Mutating a minibinder against a SiaC family protein

We start with a minibinder of 67 residues and three helices, which lays its second helix across a largely loop-built surface of its target, a SiaC family regulatory phosphoprotein domain-containing protein from Bacteroidota. Every structure and every verdict on binding here comes from computation rather than experiment.

The target: MNPLIINSGEDTPTIYLDNRKGKMEFSGSSMPENASRYYRPVIEWLNQYVQNPKEETEFVFRMKLLNTSSSKIFYDIFKIINKLGENCKNKVRVLWYYSYYDDEIREQGHDYKGSVNVPFELVLIDTE

The starting binder: RKRPPLLPEFEELKRRFPRYSRENQREAVNSLVRRFERAYEKQPGLFRPEDFEALATLLRIRARLFA

This is the structural model for those sequences.
Amino acid sequence: MNPLIINSGEDTPTIYLDNRKGKMEFSGSSMPENASRYYRPVIEWLNQYVQNPKEETEFVFRMKLLNTSSSKIFYDIFKIINKLGENCKNKVRVLWYYSYYDDEIREQGHDYKGSVNVPFELVLIDTE
Amino acid sequence: RKRPPLLPEFEELKRRFPRYSRENQREAVNSLVRRFERAYEKQPGLFRPEDFEALATLLRIRARLFA
């Protein structure tokens, strides 16, 4: 399978899924009108990746805004991430970045953390 | 001192706003209002008059969207 690289649109995030390095990143704002349709290729790609993953996989989320439909699809994404981590040979972790002034992104990350059993770290962006 | 990038986010929201659905408009405005308010609560000394002007504009937009 090949990497999936989706450049940001006006209302959609940058998505970088690299199965050769086990590195996955979502960044920016997600405001698609039909989130199920927009994320379908991402969900399909991740389901394929779970079948033959790298020994170590890291997911990084640098989100600025998730509309309600996107936030619901993100639970489906985290369900797949959790399934990946059910095999103890798969070392899976999640890094969820948030800014000190963005309590909504922080709370969303906290909710997603509660939905999985993989290492999941909420990372404050502001360093000073 | 680091100022949060809220004014650039406000300008970007204004540019994209007319193309959003009504529901996305509500969500985007609410989210940005909350970020302004939390940034002020945490670091009030970093706010300038233009930050308060942006927040006031957002609050007026929100009032109309949720009326």

At one end of the site, binder Arg16, Arg19 and Tyr20 meet target Glu10, Asp11 and Met31, while binder Asn24 and Glu27 reach target Met31, Asn67 and Thr68. Further along, binder Arg34, Arg35 and Arg38 face the target's acidic run from Asp102 to Glu104. Beside it, the binder's N-terminal segment and the end of helix 2 gather around target Tyr100 and Tyr101. Each design mutates the best binder so far, which we call the incumbent.

1. Pro5Val changes an N-terminal loop residue that rests on target Tyr101. This variant's predicted engagement with the target fades. Val5 finds no lasting contact, and binder Leu6 and Arg35 also leave Tyr101. Proline's rigid ring may hold this stretch against the tyrosine.

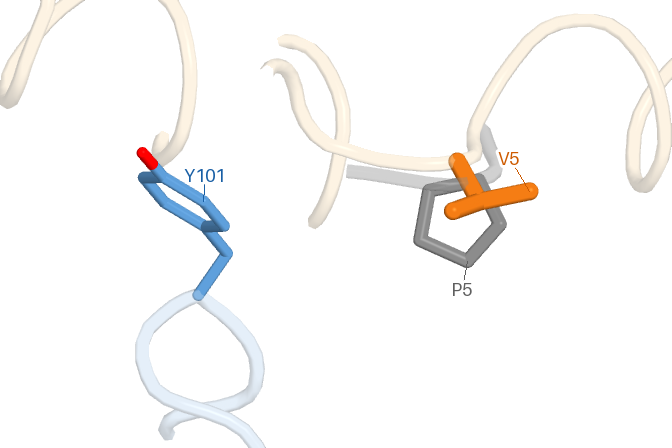
Pro5Val beside target Tyr101, with the old side chain gray, the new one orange and the target's residues blue. The close-ups each come from a single predicted structure, whose polar contacts are dashed; some don't hold up in repeat predictions, and the text doesn't count them.

2. Asn24Tyr replaces a helix 2 residue that lies against target Met31 and hydrogen-bonds to its backbone and to target Asn67. In predicted binding, it makes the binder far inferior to the incumbent. The complex cannot be modelled reliably. Probably the bulky ring neither fits here nor reproduces the amide's hydrogen bonds.

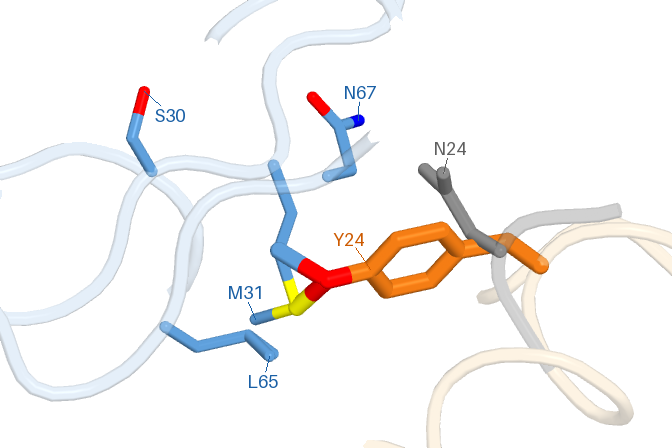
Asn24Tyr with target Ser30, Met31, Leu65 and Asn67.

3. Arg19Leu + Ala28Val alters a helix 1 arginine salt-bridged to target Glu10 and a helix 2 alanine that grazes target Met31 and Leu65. Given this pair, we would expect diminished binding. Leu19 touches Glu10 without pairing charges, Val28 presses on Met31, and binder Gln43 leaves target Tyr100. Either the lost charge or the added bulk could be responsible.

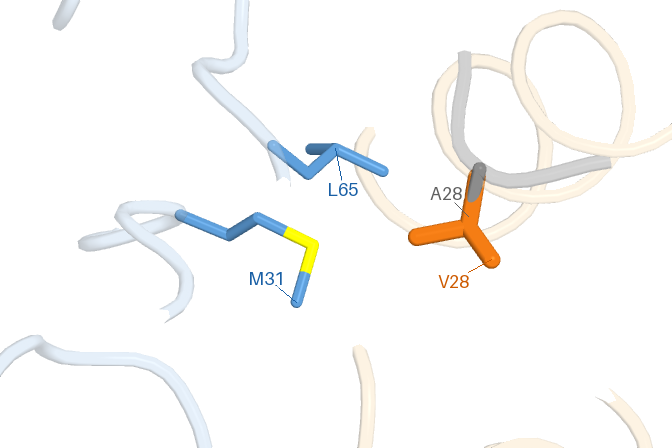
Ala28Val with target Met31 and Leu65.

4. Arg16Tyr + Ala28Met changes that same alanine and a helix 1 arginine that lies along target Glu10, hydrogen-bonding to its backbone. With these mutations, the modelled association seems to deteriorate sharply. Tyr16 keeps the contact but not the hydrogen bond, while Met28 reaches target Met31 and Leu65. The missing bond may matter, though we cannot separate it from possible crowding at position 28.

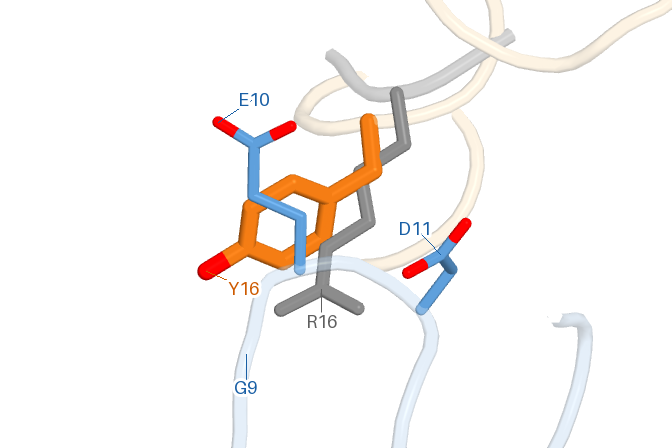
Arg16Tyr with target Gly9, Glu10 and Asp11.

5. Ala28Leu changes only the alanine near target Met31 and Leu65. Relative to the incumbent, it weakens the predicted association. Leu28 sits against Met31, but binder Arg35 comes off target Tyr101 and binder Gln43 loses its hydrogen bond to target Tyr100. The same losses accompany valine and methionine here, suggesting that bulk nudges the far end of helix 2 out of place.

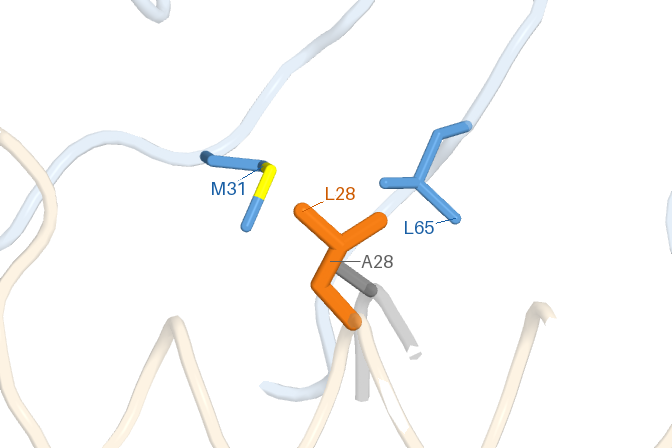
Ala28Leu with target Met31 and Leu65.

6. Asn24Gly removes the side chain that hydrogen-bonds to target Met31 and Asn67. The variant's computed engagement with the target falls steeply, and again no trustworthy placement emerges. Since both a large ring and no side chain fare badly, the amide's particular bonds probably matter. Glycine may also loosen the helix.

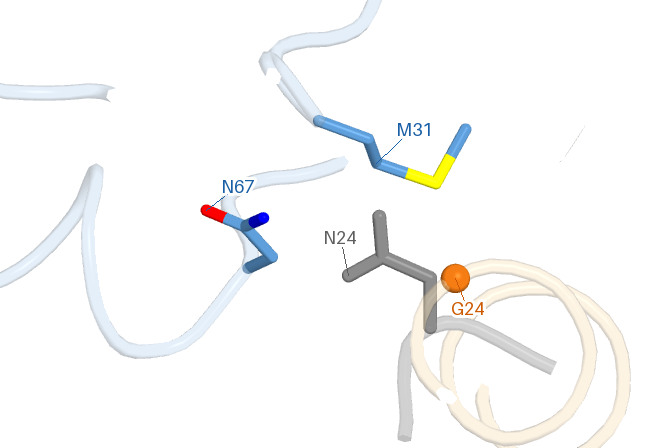
Asn24Gly with target Met31 and Asn67.

7. Tyr20Glu + Arg38Tyr replaces a loop tyrosine resting on target Asp11 and Met31, and a helix 2 arginine that touches target Tyr101 and pairs with Asp103. For binding, the result is predicted to be inferior to the incumbent. Glu20 brings a negative charge close to Asp11. Tyr38 gives up the salt bridge, though it hydrogen-bonds to target Arg106, and binder Arg34 switches from target Glu104 to Asp103 and Glu107. Both mutations make the binder less positive, which plausibly suits this acidic surface poorly.

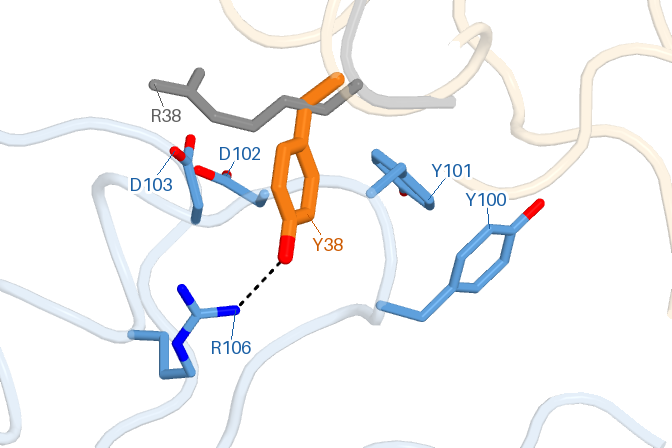
Arg38Tyr with target Tyr100, Tyr101, Asp102, Asp103 and Arg106.

8. Lys2Tyr changes an N-terminal residue that only brushes target Thr127. Given this mutation, the model would expect diminished binding. Tyr2 merely skims target Thr127 and Glu128, while binder Arg35 and Gln43 lose hydrogen bonds elsewhere. The local contacts offer no clear explanation.

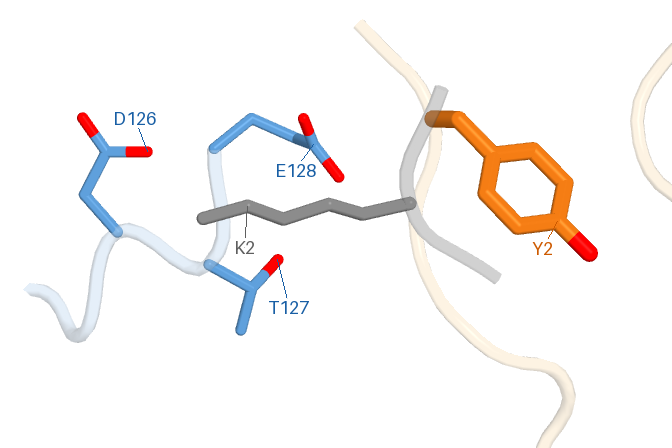
Lys2Tyr with target Asp126, Thr127 and Glu128.

9. Ala28Asp + Lys42Glu puts acids on helix 2, replacing the alanine near target Met31 and Leu65 and a lysine lying on target Tyr100. With this pair, the predicted association deteriorates greatly. The binder's position is too uncertain for us to read contacts. Burying a charge beside hydrophobic residues could be costly, as could adding an acid near the target's acidic run.

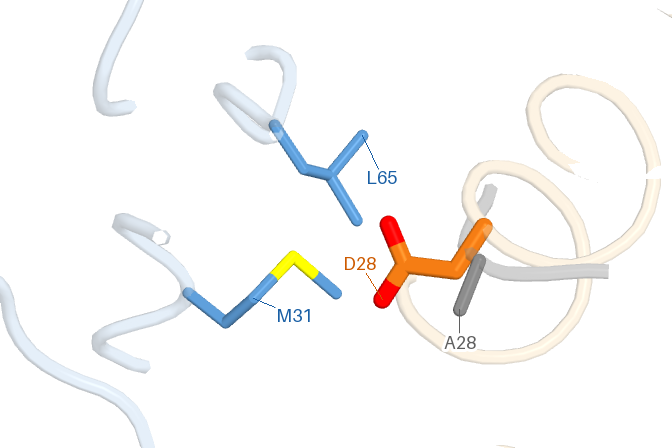
Ala28Asp, with the variant laid onto the earlier design's pose, beside target Met31 and Leu65.

10. Lys42His changes just the lysine on target Tyr100. Relative to the incumbent, it strengthens the predicted association, and we carry it forward. His42 still lies on Tyr100, perhaps fitting better ring against ring. Yet binder Arg35 loses its bonds to target Lys64 and Asp102, and binder Gln43 its hydrogen bond to Tyr100, so the contacts alone do not explain the gain.

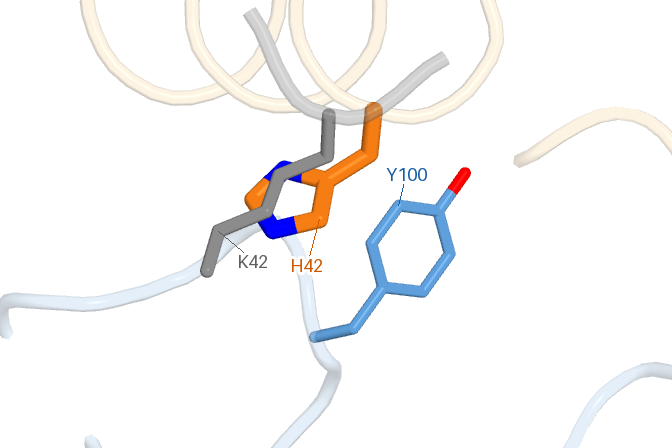
Lys42His with target Tyr100.

11. Arg35Lys + Arg38Lys exchanges helix 2 arginines, the first now touching target Tyr101 and Asp102, the second touching Tyr101 and salt-bridged to target Asp103. This variant's predicted engagement intensifies, and both lysines join His42 in the incumbent. Lys35 restores the salt bridge to Asp102 and the hydrogen bond to the backbone of target Lys64, while Lys38 keeps the arginine's contacts. Lysine's compact charged tip may fit better here, although neither mutation is tested alone.

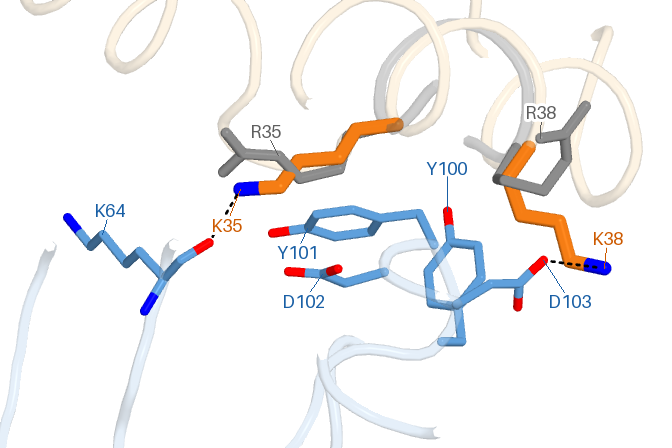
Arg35Lys + Arg38Lys with target Lys64, Tyr100, Tyr101, Asp102 and Asp103.

12. Leu6Met + Lys35Ala changes a helix 1 leucine on target Tyr101 and the lysine bonded to target Lys64 and Asp102. In modelled binding, this makes the binder far inferior to the incumbent. Both new residues touch Tyr101, but the lysine's bonds vanish, and a new salt bridge from binder Glu9 to target Lys64 apparently cannot compensate. Losing the lysine is the likelier cause, though methionine may contribute.

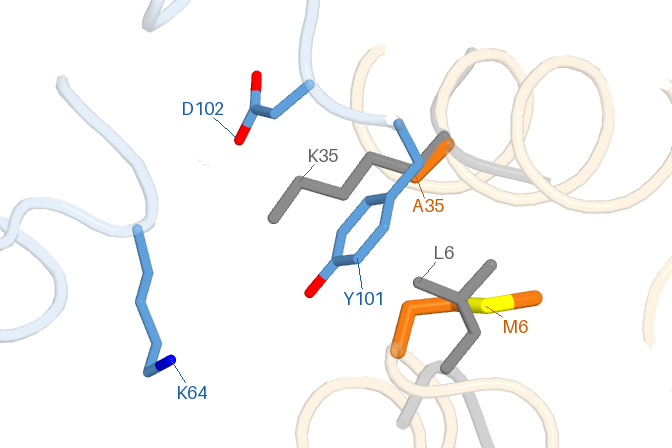
Leu6Met + Lys35Ala with target Lys64, Tyr101 and Asp102.

13. Ala56Gly alters a helix 3 residue with no persistent target contact. Given this mutation, we would expect essentially unaltered binding, and the incumbent stays. Gly56 makes no lasting contact either, presumably because it lies away from the interface.

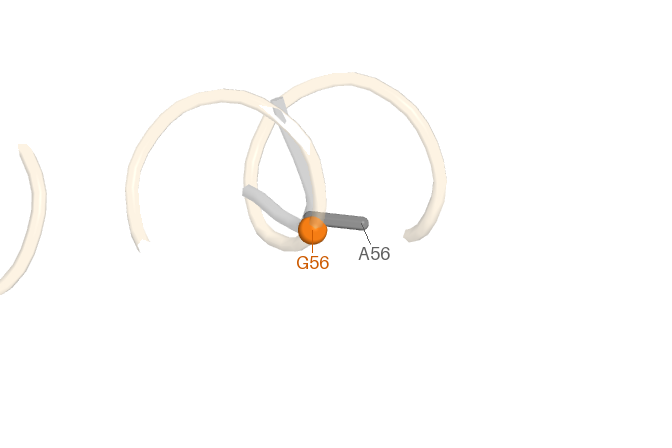
Ala56Gly, with no target residue close enough to be drawn.

14. Arg26Leu + Arg34Lys changes helix 2 at an arginine with no stable target partner and at another paired with target Glu104. With these mutations, the computed association seems to hold, and neither is kept. Leu26 stays unengaged, while Lys34 loses the salt bridge and only grazes target Tyr101. That bridge may therefore contribute little, unless the leucine offsets its loss.

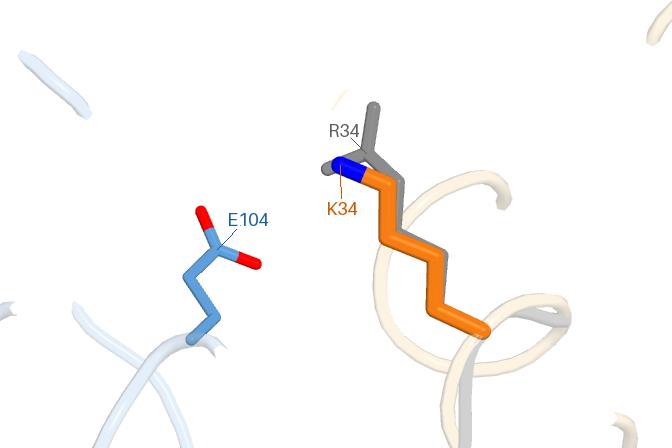
Arg34Lys with target Glu104.

15. Arg16Met + Ser21Ala replaces the arginine bonded to the backbone of target Glu10 and a loop serine that hydrogen-bonds to target Glu33 through both backbone and side chain. Relative to the incumbent, the pair greatly weakens the predicted association. The new residues touch the same partners without those hydrogen bonds. Binder Asn24 also loses its bond to Glu33, and binder Pro4 and Pro5 leave target Tyr101. New contacts appear elsewhere, but nonpolar contact seems a poor substitute for this polar network.

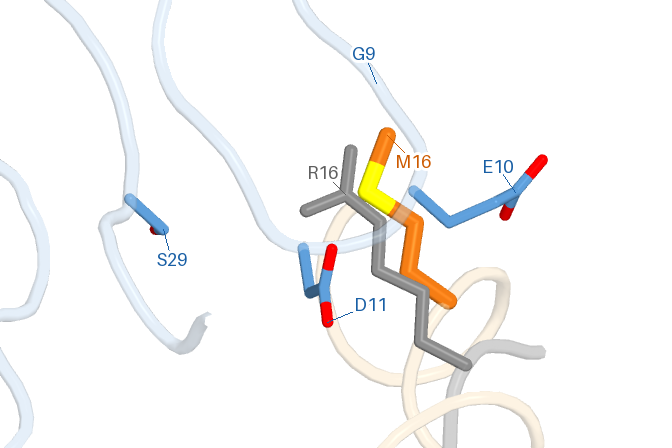
Arg16Met with target Gly9, Glu10, Asp11 and Ser29.

16. Leu6Val changes the leucine that leans on target Tyr101. The variant's engagement with the target is expected to fade. Val6 has no lasting contact, although binder Arg1 and Arg16 pick up target Glu128 and Gly9, respectively. Valine's shape, branched close to the backbone, may keep it from settling on the ring.

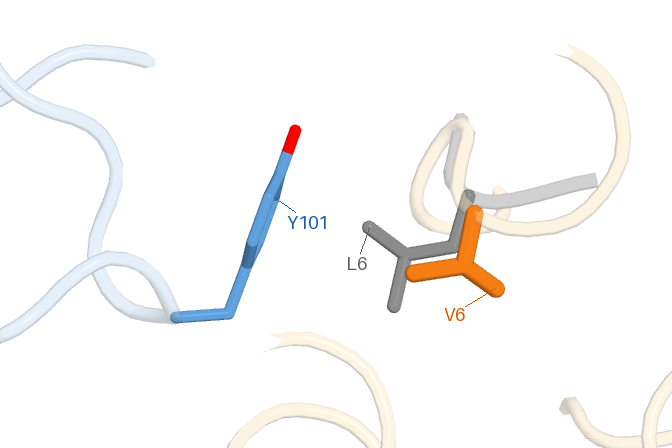
Leu6Val with target Tyr101.

17. Leu6Pro replaces that same leucine on target Tyr101. In predicted binding, it leaves the binder on par with the incumbent, and it is not adopted. Pro6 keeps the contact. Binder Pro4 and Pro5 leave Tyr101, but the backbones of binder Arg3 and Pro4 now hydrogen-bond to target Tyr100, which may be an even trade.

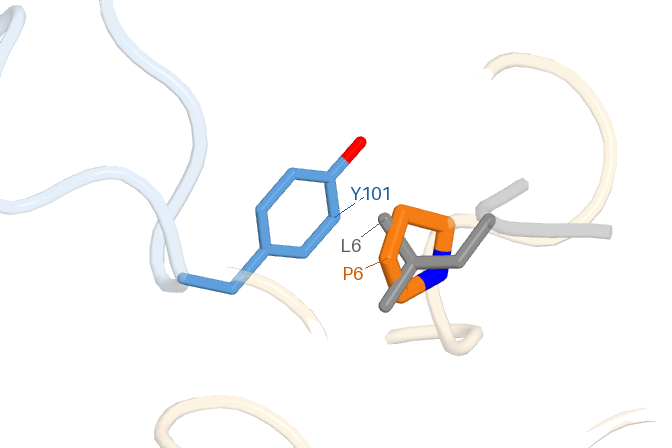
Leu6Pro with target Tyr101.

The best design overall is design 11, carrying Arg35Lys + Arg38Lys + Lys42His. It is predicted to bind better than the start, and its interface is modelled with confidence.

Its sequence: RKRPPLLPEFEELKRRFPRYSRENQREAVNSLVRKFEKAYEHQPGLFRPEDFEALATLLRIRARLFA

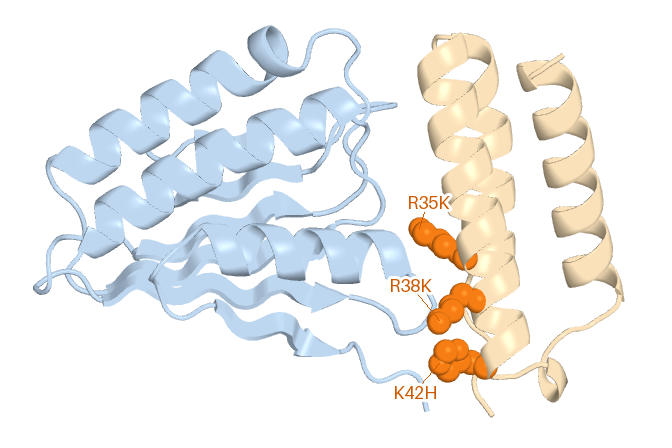
The final complex, with the target pale blue, the binder pale orange and the side chains of Arg35Lys + Arg38Lys + Lys42His as orange spheres.

So what does this target want? The predictions favor a polar anchor at binder Asn24, bonded to target Met31, Glu33 and Asn67. On the evidence of paired mutations, they also favor keeping binder Arg16, Arg19 and Ser21 against target Glu10 and Glu33. Facing target Asp102 and Asp103, they prefer positive charge at binder positions 35 and 38, with lysines ahead of arginines. Around the target's tyrosines, they favor binder His42 on Tyr100, and binder Pro5 with leucine or proline at position 6 near Tyr101.

Binder positions 26, 34 and 56 appear tolerant of the changes tried. The predictions argue against enlarging binder Ala28, placing valine at position 5 or 6, bringing acids toward this already acidic site, and trading the anchoring hydrogen bonds for nonpolar contact.